Interviewer: The target is the putative Se/S carrier protein-like domain-containing protein from Clostridium, possibly just one domain of it: MKDLNVCIIAFPSTSESVNLYKVLKNKRYNVVMIQTPCTISAGCARSIEIKENDLENIINEIKTNNIEIRGIFRKALSESTRRYYYEELSF

The starting design is a nanobody of 125 residues: QVQLQESGGGLVQPGGSLRLSCAASGFNIGAYRMSWVRQAPGEGREWVSYINIFNDRPYYADSVKGRFTIARDNVKNTLYLLMDSLKSDDTAVYYCARSWTSPEELLQNGGNAVWGQGTQVTVSS

Here is the predicted structure of the unmutated complex.
Amino acid sequence: MKDLNVCIIAFPSTSESVNLYKVLKNKRYNVVMIQTPCTISAGCARSIEIKENDLENIINEIKTNNIEIRGIFRKALSESTRRYYYEELSF
Amino acid sequence: QVQLQESGGGLVQPGGSLRLSCAASGFNIGAYRMSWVRQAPGEGREWVSYINIFNDRPYYADSVKGRFTIARDNVKNTLYLLMDSLKSDDTAVYYCARSWTSPEELLQNGGNAVWGQGTQVTVSS
Repeated sequence: MKDLNVCIIAFPSTSESVNLYKVLKNKRYNVVMIQTPCTISAGCARSIEIKENDLENIINEIKTNNIEIRGIFRKALSESTRRYYYEELSF
Repeated sequence: QVQLQESGGGLVQPGGSLRLSCAASGFNIGAYRMSWVRQAPGEGREWVSYINIFNDRPYYADSVKGRFTIARDNVKNTLYLLMDSLKSDDTAVYYCARSWTSPEELLQNGGNAVWGQGTQVTVSS
């Protein structure tokens, strides 16, 4: 349960991830910089984990600050395998 | 509290035009994929159009491309569908929907999609 209701924002570069992270922390969003999960990226990329309830507002911040993202993913639990997986959201 | 309300449907002759509106409340349409979907009598739902939230690029089904135009007004929190060169095959109930899902998933009512009640468009001579 604690690891559900979260989304992960992936970026084309580290500079965009740092830029958005700074914006969100300055506006007091509860966000965490994490290593991008291997199922999303094979490299040493960084991503931002957010609460899903904040996603609408954070999308507006991304747009207002002209930040480029690679995608946004919802963390979900597979009932059959009991493993977490990521669903890419469509915009 | 989250609601979508379609309006602007009606009876029109072939070759005519209509503008549909979808007023949203309880959320910001600029943060969601906003879509138009239609359902003709006795048929399944057909995806019509959506607009990408980051680059405002519109996408259309082949059946309406070149005749329909989707538009979004973030100030009025309203989505539009401008329909030109209407044909009898366009007769349907038109719904707007918000989602973060693909057209295929939206048609299966997947994810957290929210739908309006629909507005009837009838193209008849």

How does it sit on the target?

Designer: Every structure and outcome I describe is computed, and none is measured. Numbering runs sequentially along each chain, without an antibody scheme.

All three binding loops take part. In CDR1, N28, G30, A31 and Y32 lie along a target helix bearing E56, I59, N60 and K63, while the binder's R33 rests on the target's last residues, S90 and F91. In CDR2, N52, I53 and F54 gather around that F91, with F54 also touching target I59, I62, K63 and I69. From CDR3, W100 lies against target L55, I59, L89 and F91.

Interviewer: So if I introduce Y32A into the binder's CDR1, does predicted binding go down?

Designer: Yes, it drops sharply. The tyrosine lies against target E56 and hydrogen-bonds to it, whereas the alanine variant has no reliable bound arrangement. A methyl group supplies neither the ring's surface nor its hydroxyl, and this trial alone cannot say which matters more. The start remains our working design, the best so far and the base for the next mutation.

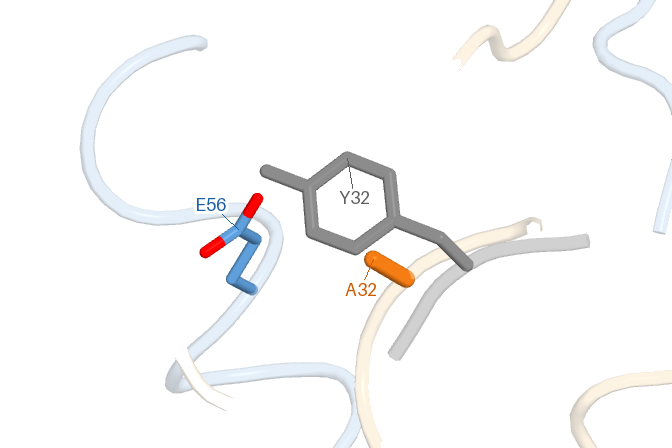
Y32A beside target E56, with the old side chain in gray, the new one in orange and the target in blue. These views use one predicted model apiece and draw its polar contacts as dashes; some don't hold up in repeat predictions, and the text doesn't count them.

Interviewer: If T101G were made in CDR3, would binding to the target suffer?

Designer: Yes, it is predicted to suffer badly. T101 only grazes target S90, yet with glycine the binder cannot be placed with confidence. So light a contact hardly explains the loss. Glycine may loosen the loop right beside the binder's W100. The threonine stays.

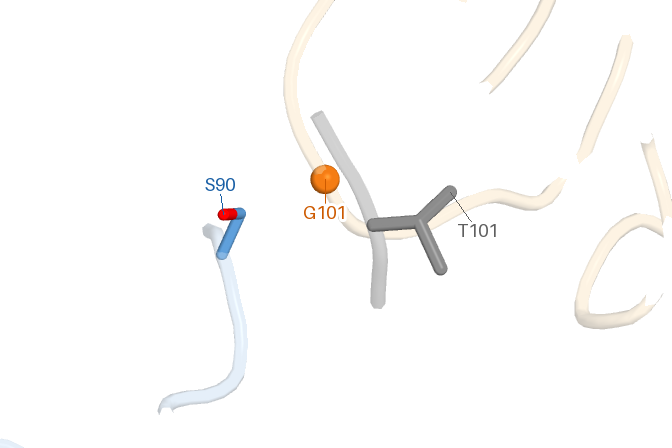
T101G overlaid on the earlier design's pose, with target S90.

Interviewer: Will E105R, also in CDR3, let the binder engage the target more strongly?

Designer: Yes, more strongly, according to the prediction. The glutamate has no lasting contact with the target, but arginine forms a salt bridge with E87 on a target strand. Offering a long, positive side chain to that acidic residue is the likely source of the gain. E105R joins the working design.

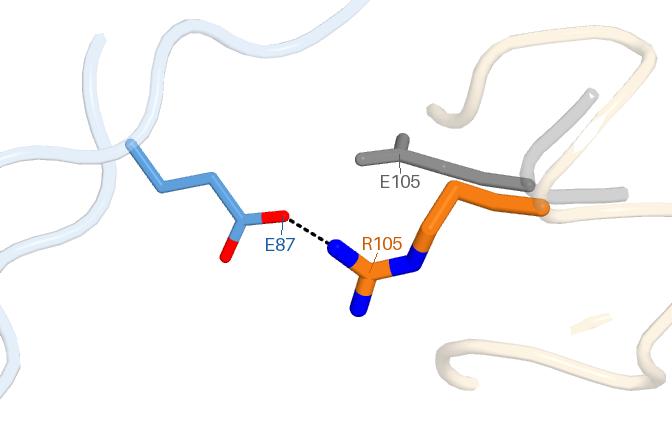
E105R with target E87.

Interviewer: Is binding preserved, improved, or reduced following G30K in CDR1?

Designer: Greatly reduced, in the model. The backbone of G30 hydrogen-bonds to target K63, and the lysine variant finds no convincing position on the target. Lysine could bring unwelcome bulk and positive charge near K63, or the loop may need a backbone shape that glycine adopts more easily. We keep G30.

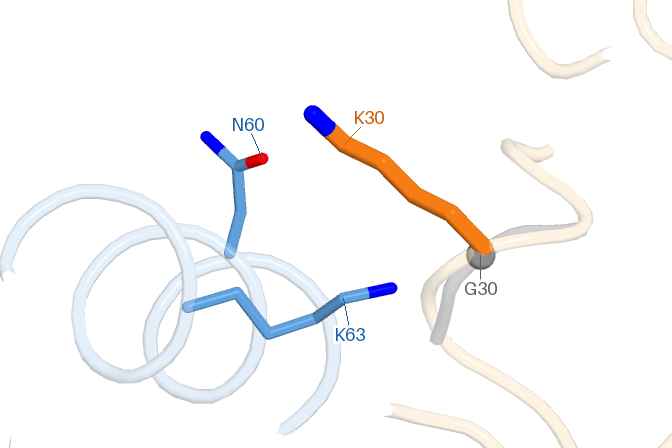
G30K overlaid on the earlier design's pose, with target N60 and K63.

Interviewer: Is binding better after W100Q in CDR3, or not?

Designer: It's predicted to be much worse. Tryptophan covers the hydrophobic patch of target L55, I59, L89 and F91, and its backbone hydrogen-bonds to the backbone of target S90. With glutamine, no dependable complex emerges. A flexible polar amide is probably a poor replacement for a broad ring on that oily surface, so W100 stays.

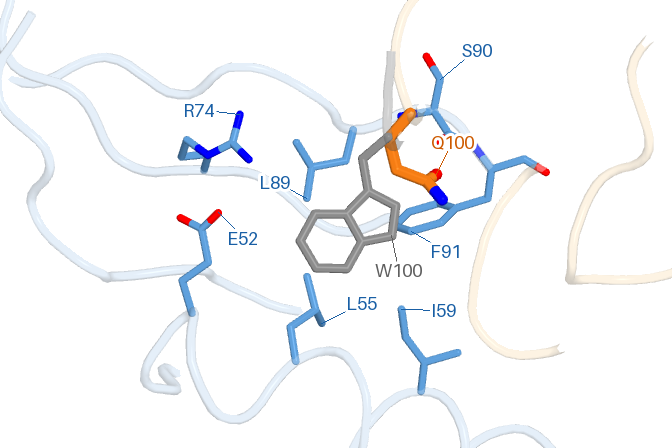
W100Q overlaid on the earlier design's pose, with target residues including L55, I59, L89 and F91.

Interviewer: And if I introduce W100S there, does binding go down?

Designer: Yes, computed binding falls steeply, and it becomes unclear where the binder sits. Serine could in principle make the same backbone bond to target S90, but it is small and polar, and would presumably leave bare the patch that tryptophan covers. The working design is unchanged.

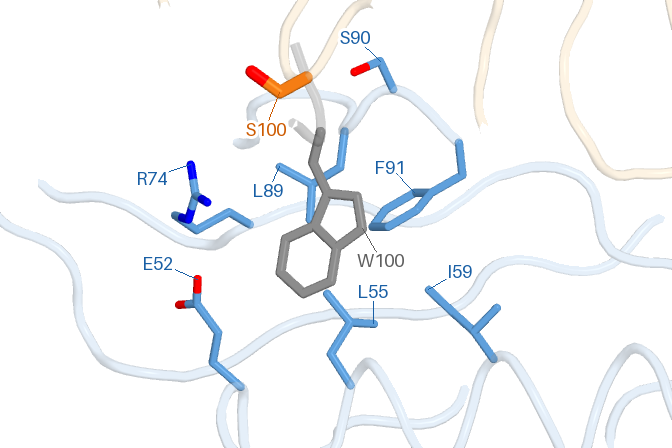
W100S among target residues including L55, I59, L89, S90 and F91.

Interviewer: If N112R were made further along CDR3, would binding suffer?

Designer: No, predicted binding would actually improve. The asparagine makes no consistent contact, while arginine forms salt bridges with target D3, in a loop, and E52, in a helix. It also lies against target R74, bringing like charges close together. I infer that the two acidic partners outweigh that repulsion. N112R is carried forward alongside E105R.

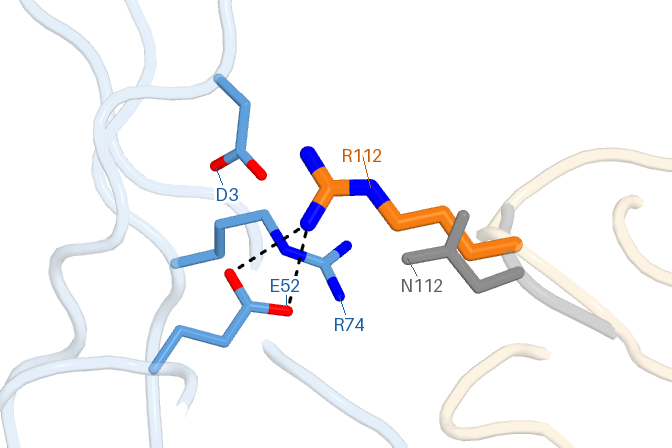
N112R with target D3, E52 and R74.

Interviewer: Will W100I let this binder engage the target more strongly?

Designer: No, far less strongly, by the prediction. Tryptophan's contacts from target L55 across to F91 give way to an uncertain placement. Isoleucine is hydrophobic, so oiliness alone seems insufficient here. Its short, branched shape probably cannot span the patch as the flat ring system does. We retain tryptophan.

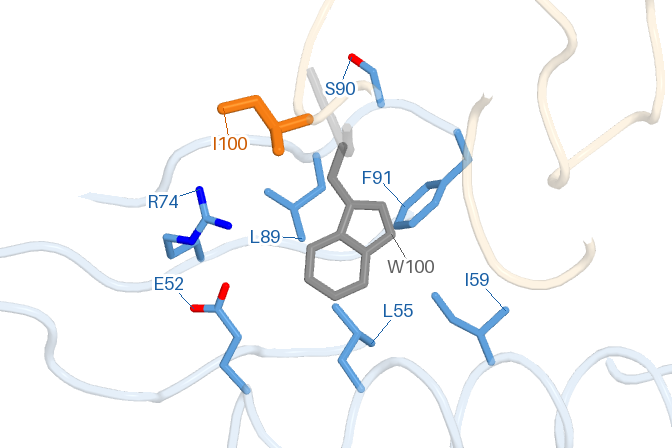
W100I overlaid on the earlier design's pose, with target residues including L55, I59, L89 and F91.

Interviewer: Following R33G in CDR1, is binding preserved, improved, or reduced?

Designer: Reduced, and the expected loss is large. R33 rests against target S90 and F91, and the glycine variant has no trustworthy bound structure. Arginine offers a long surface for packing as well as a charge. Removing it probably takes support from the end of the target chain and may make CDR1 more flexible. R33 stays.

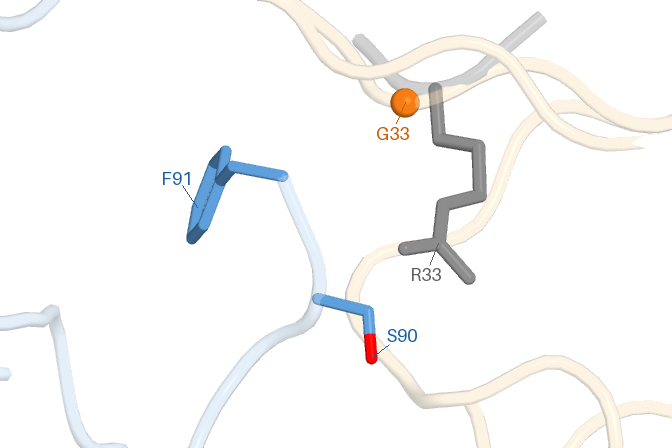
R33G with target S90 and F91.

Interviewer: Is binding better after N52G in CDR2, or not?

Designer: Not better. It's far worse in the model. Asparagine hydrogen-bonds to the backbone of target F91, while glycine merely brushes that residue. This suggests that the small polar side chain helps pin the target's tail, although extra loop flexibility could also contribute. The working design keeps N52.

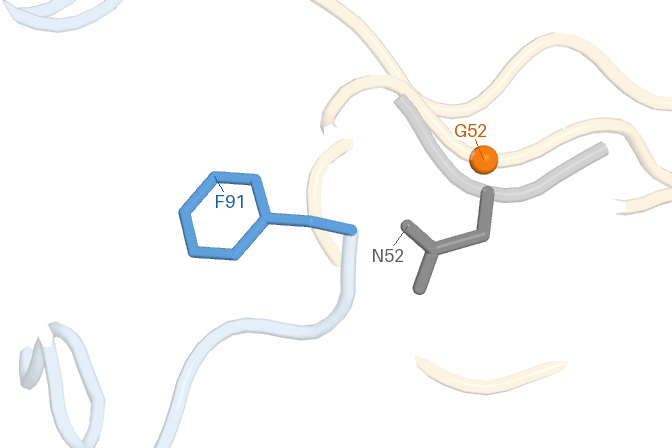
N52G with target F91.

Interviewer: So if I introduce Y32F in CDR1, does binding go down?

Designer: No, predicted binding holds about steady. Phenylalanine gives up the hydrogen bond to target E56 but still lies against that residue. Taken with the alanine trial, this points to the ring as the important part and the hydroxyl as dispensable. With no clear gain, the working design retains tyrosine.

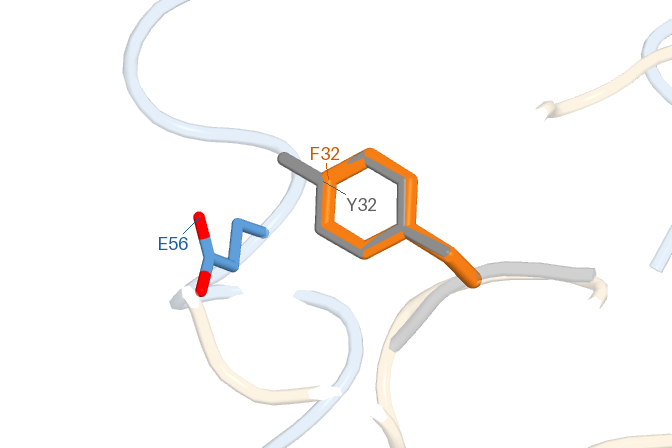
Y32F with target E56.

Interviewer: If A31Y were made next door, would binding to the target suffer?

Designer: Yes, it would be expected to suffer. Alanine sits against target E56 and I59. Tyrosine keeps those contacts, extends to target N60 and K63, and hydrogen-bonds to N60, so the contacts do not explain the decline. Perhaps fitting a large ring against the helix strains the loop. A31 stays.

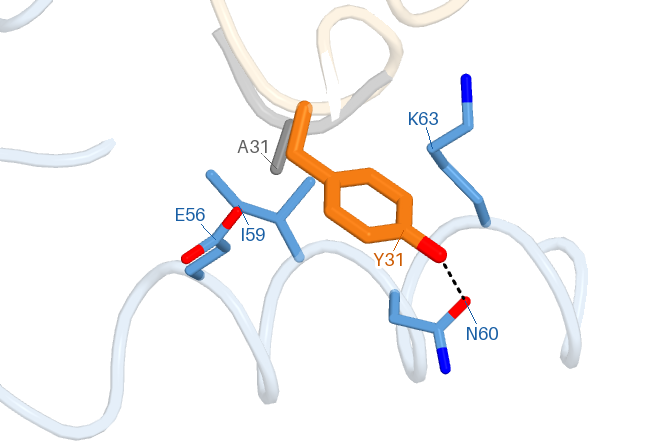
A31Y with target E56, I59, N60 and K63.

Interviewer: Will W100L in CDR3 let the binder engage the target more strongly?

Designer: No, modelled binding is much weaker. Where tryptophan spreads over target L55, I59, L89 and F91, leucine yields no well-defined complex. It fares poorly just as isoleucine, glutamine and serine do. Polar or not, all are smaller and lack an aromatic ring, which suggests that the patch needs tryptophan's size and shape. W100 remains.

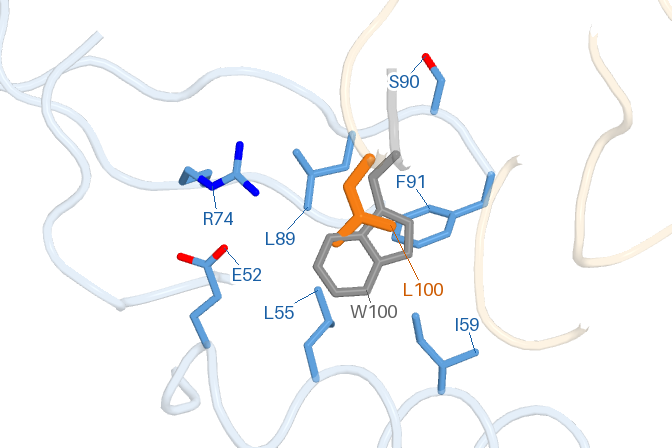
W100L among target residues including L55, I59, L89 and F91.

Interviewer: Is binding preserved, improved, or reduced following S99D in the same loop?

Designer: Heavily reduced, the prediction says. Serine lightly touches target S90, and aspartate has no persistent target contact. Elsewhere, the binder's Y50 and N52 gain contact with target F91, and its F54 with target I62, so the contacts leave the loss unexplained. A negative charge beside the binder's W100 might disturb the loop. We keep serine.

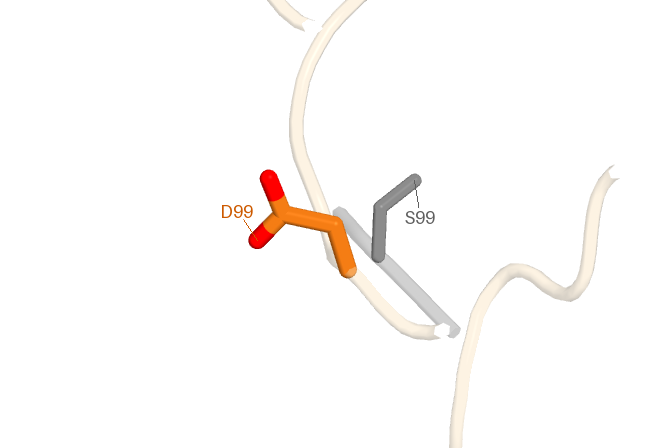
S99D, with no target residue close enough to be drawn.

Interviewer: Is binding better after I53V in CDR2, or not?

Designer: Better, yes, as predicted. Both residues touch target F91 and hydrogen-bond through their backbone to target K63. Valine loses isoleucine's backbone bond to the backbone of F91, but the binder's R33 gains a hydrogen bond to that target backbone, and its F54 gains contact with target I62. The slightly smaller side chain may let these neighbours settle more favorably. I53V enters the working design.

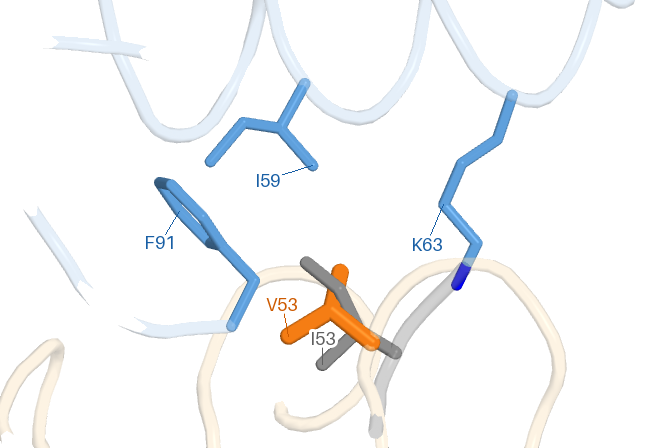
I53V with target I59, K63 and F91.

Interviewer: If I introduce Y32F with that valine in place, does binding go down?

Designer: No, computed binding again stays about level. As before, the ring remains against target E56 without the hydrogen bond, so the hydroxyl seems to add little in either setting. The working design keeps Y32.

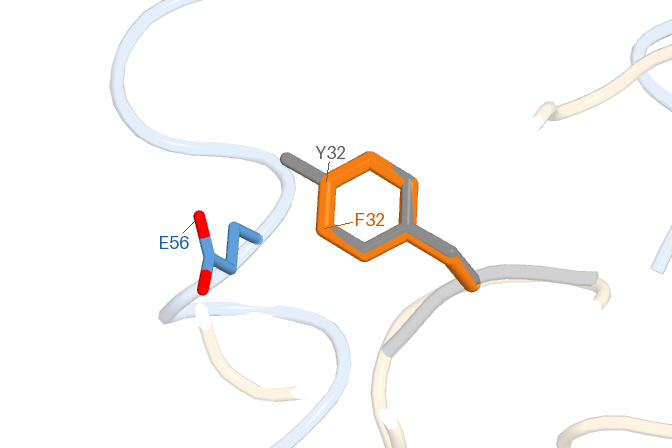
Y32F beside target E56.

Interviewer: Which design comes out best overall?

Designer: The one carrying E105R/N112R/I53V. It is predicted to bind far better than the start, and its interface is modelled with confidence. Its sequence is: QVQLQESGGGLVQPGGSLRLSCAASGFNIGAYRMSWVRQAPGEGREWVSYINVFNDRPYYADSVKGRFTIARDNVKNTLYLLMDSLKSDDTAVYYCARSWTSPERLLQNGGRAVWGQGTQVTVSS

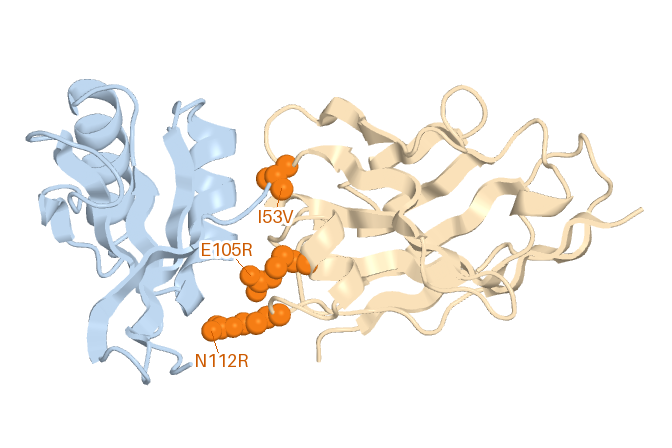
The whole final complex, with the target in pale blue, the binder in pale orange and the side chains that differ from the start as orange spheres.

Interviewer: What does this target want from a binder?

Designer: The predictions favor tryptophan at binder position 100, across target L55, I59, L89 and F91. Along the target helix, they favor glycine at binder position 30, a small alanine at 31, and either tyrosine or phenylalanine at 32. Around target F91, they prefer the binder's R33 and N52, with valine ahead of isoleucine at 53. The binder's F54 also makes broad contact there, though no trial tests it.

Beyond that core, they favor arginines at binder positions 105 and 112, the first reaching target E87 and the second target D3 and E52.

They argue against shrinking the binder's W100, removing the ring at 32, putting lysine at 30 or tyrosine at 31, placing aspartate at 99, or substituting glycine at 33, 52 or 101. Even S99 and T101, which scarcely meet the target, appear worth preserving on either side of the tryptophan.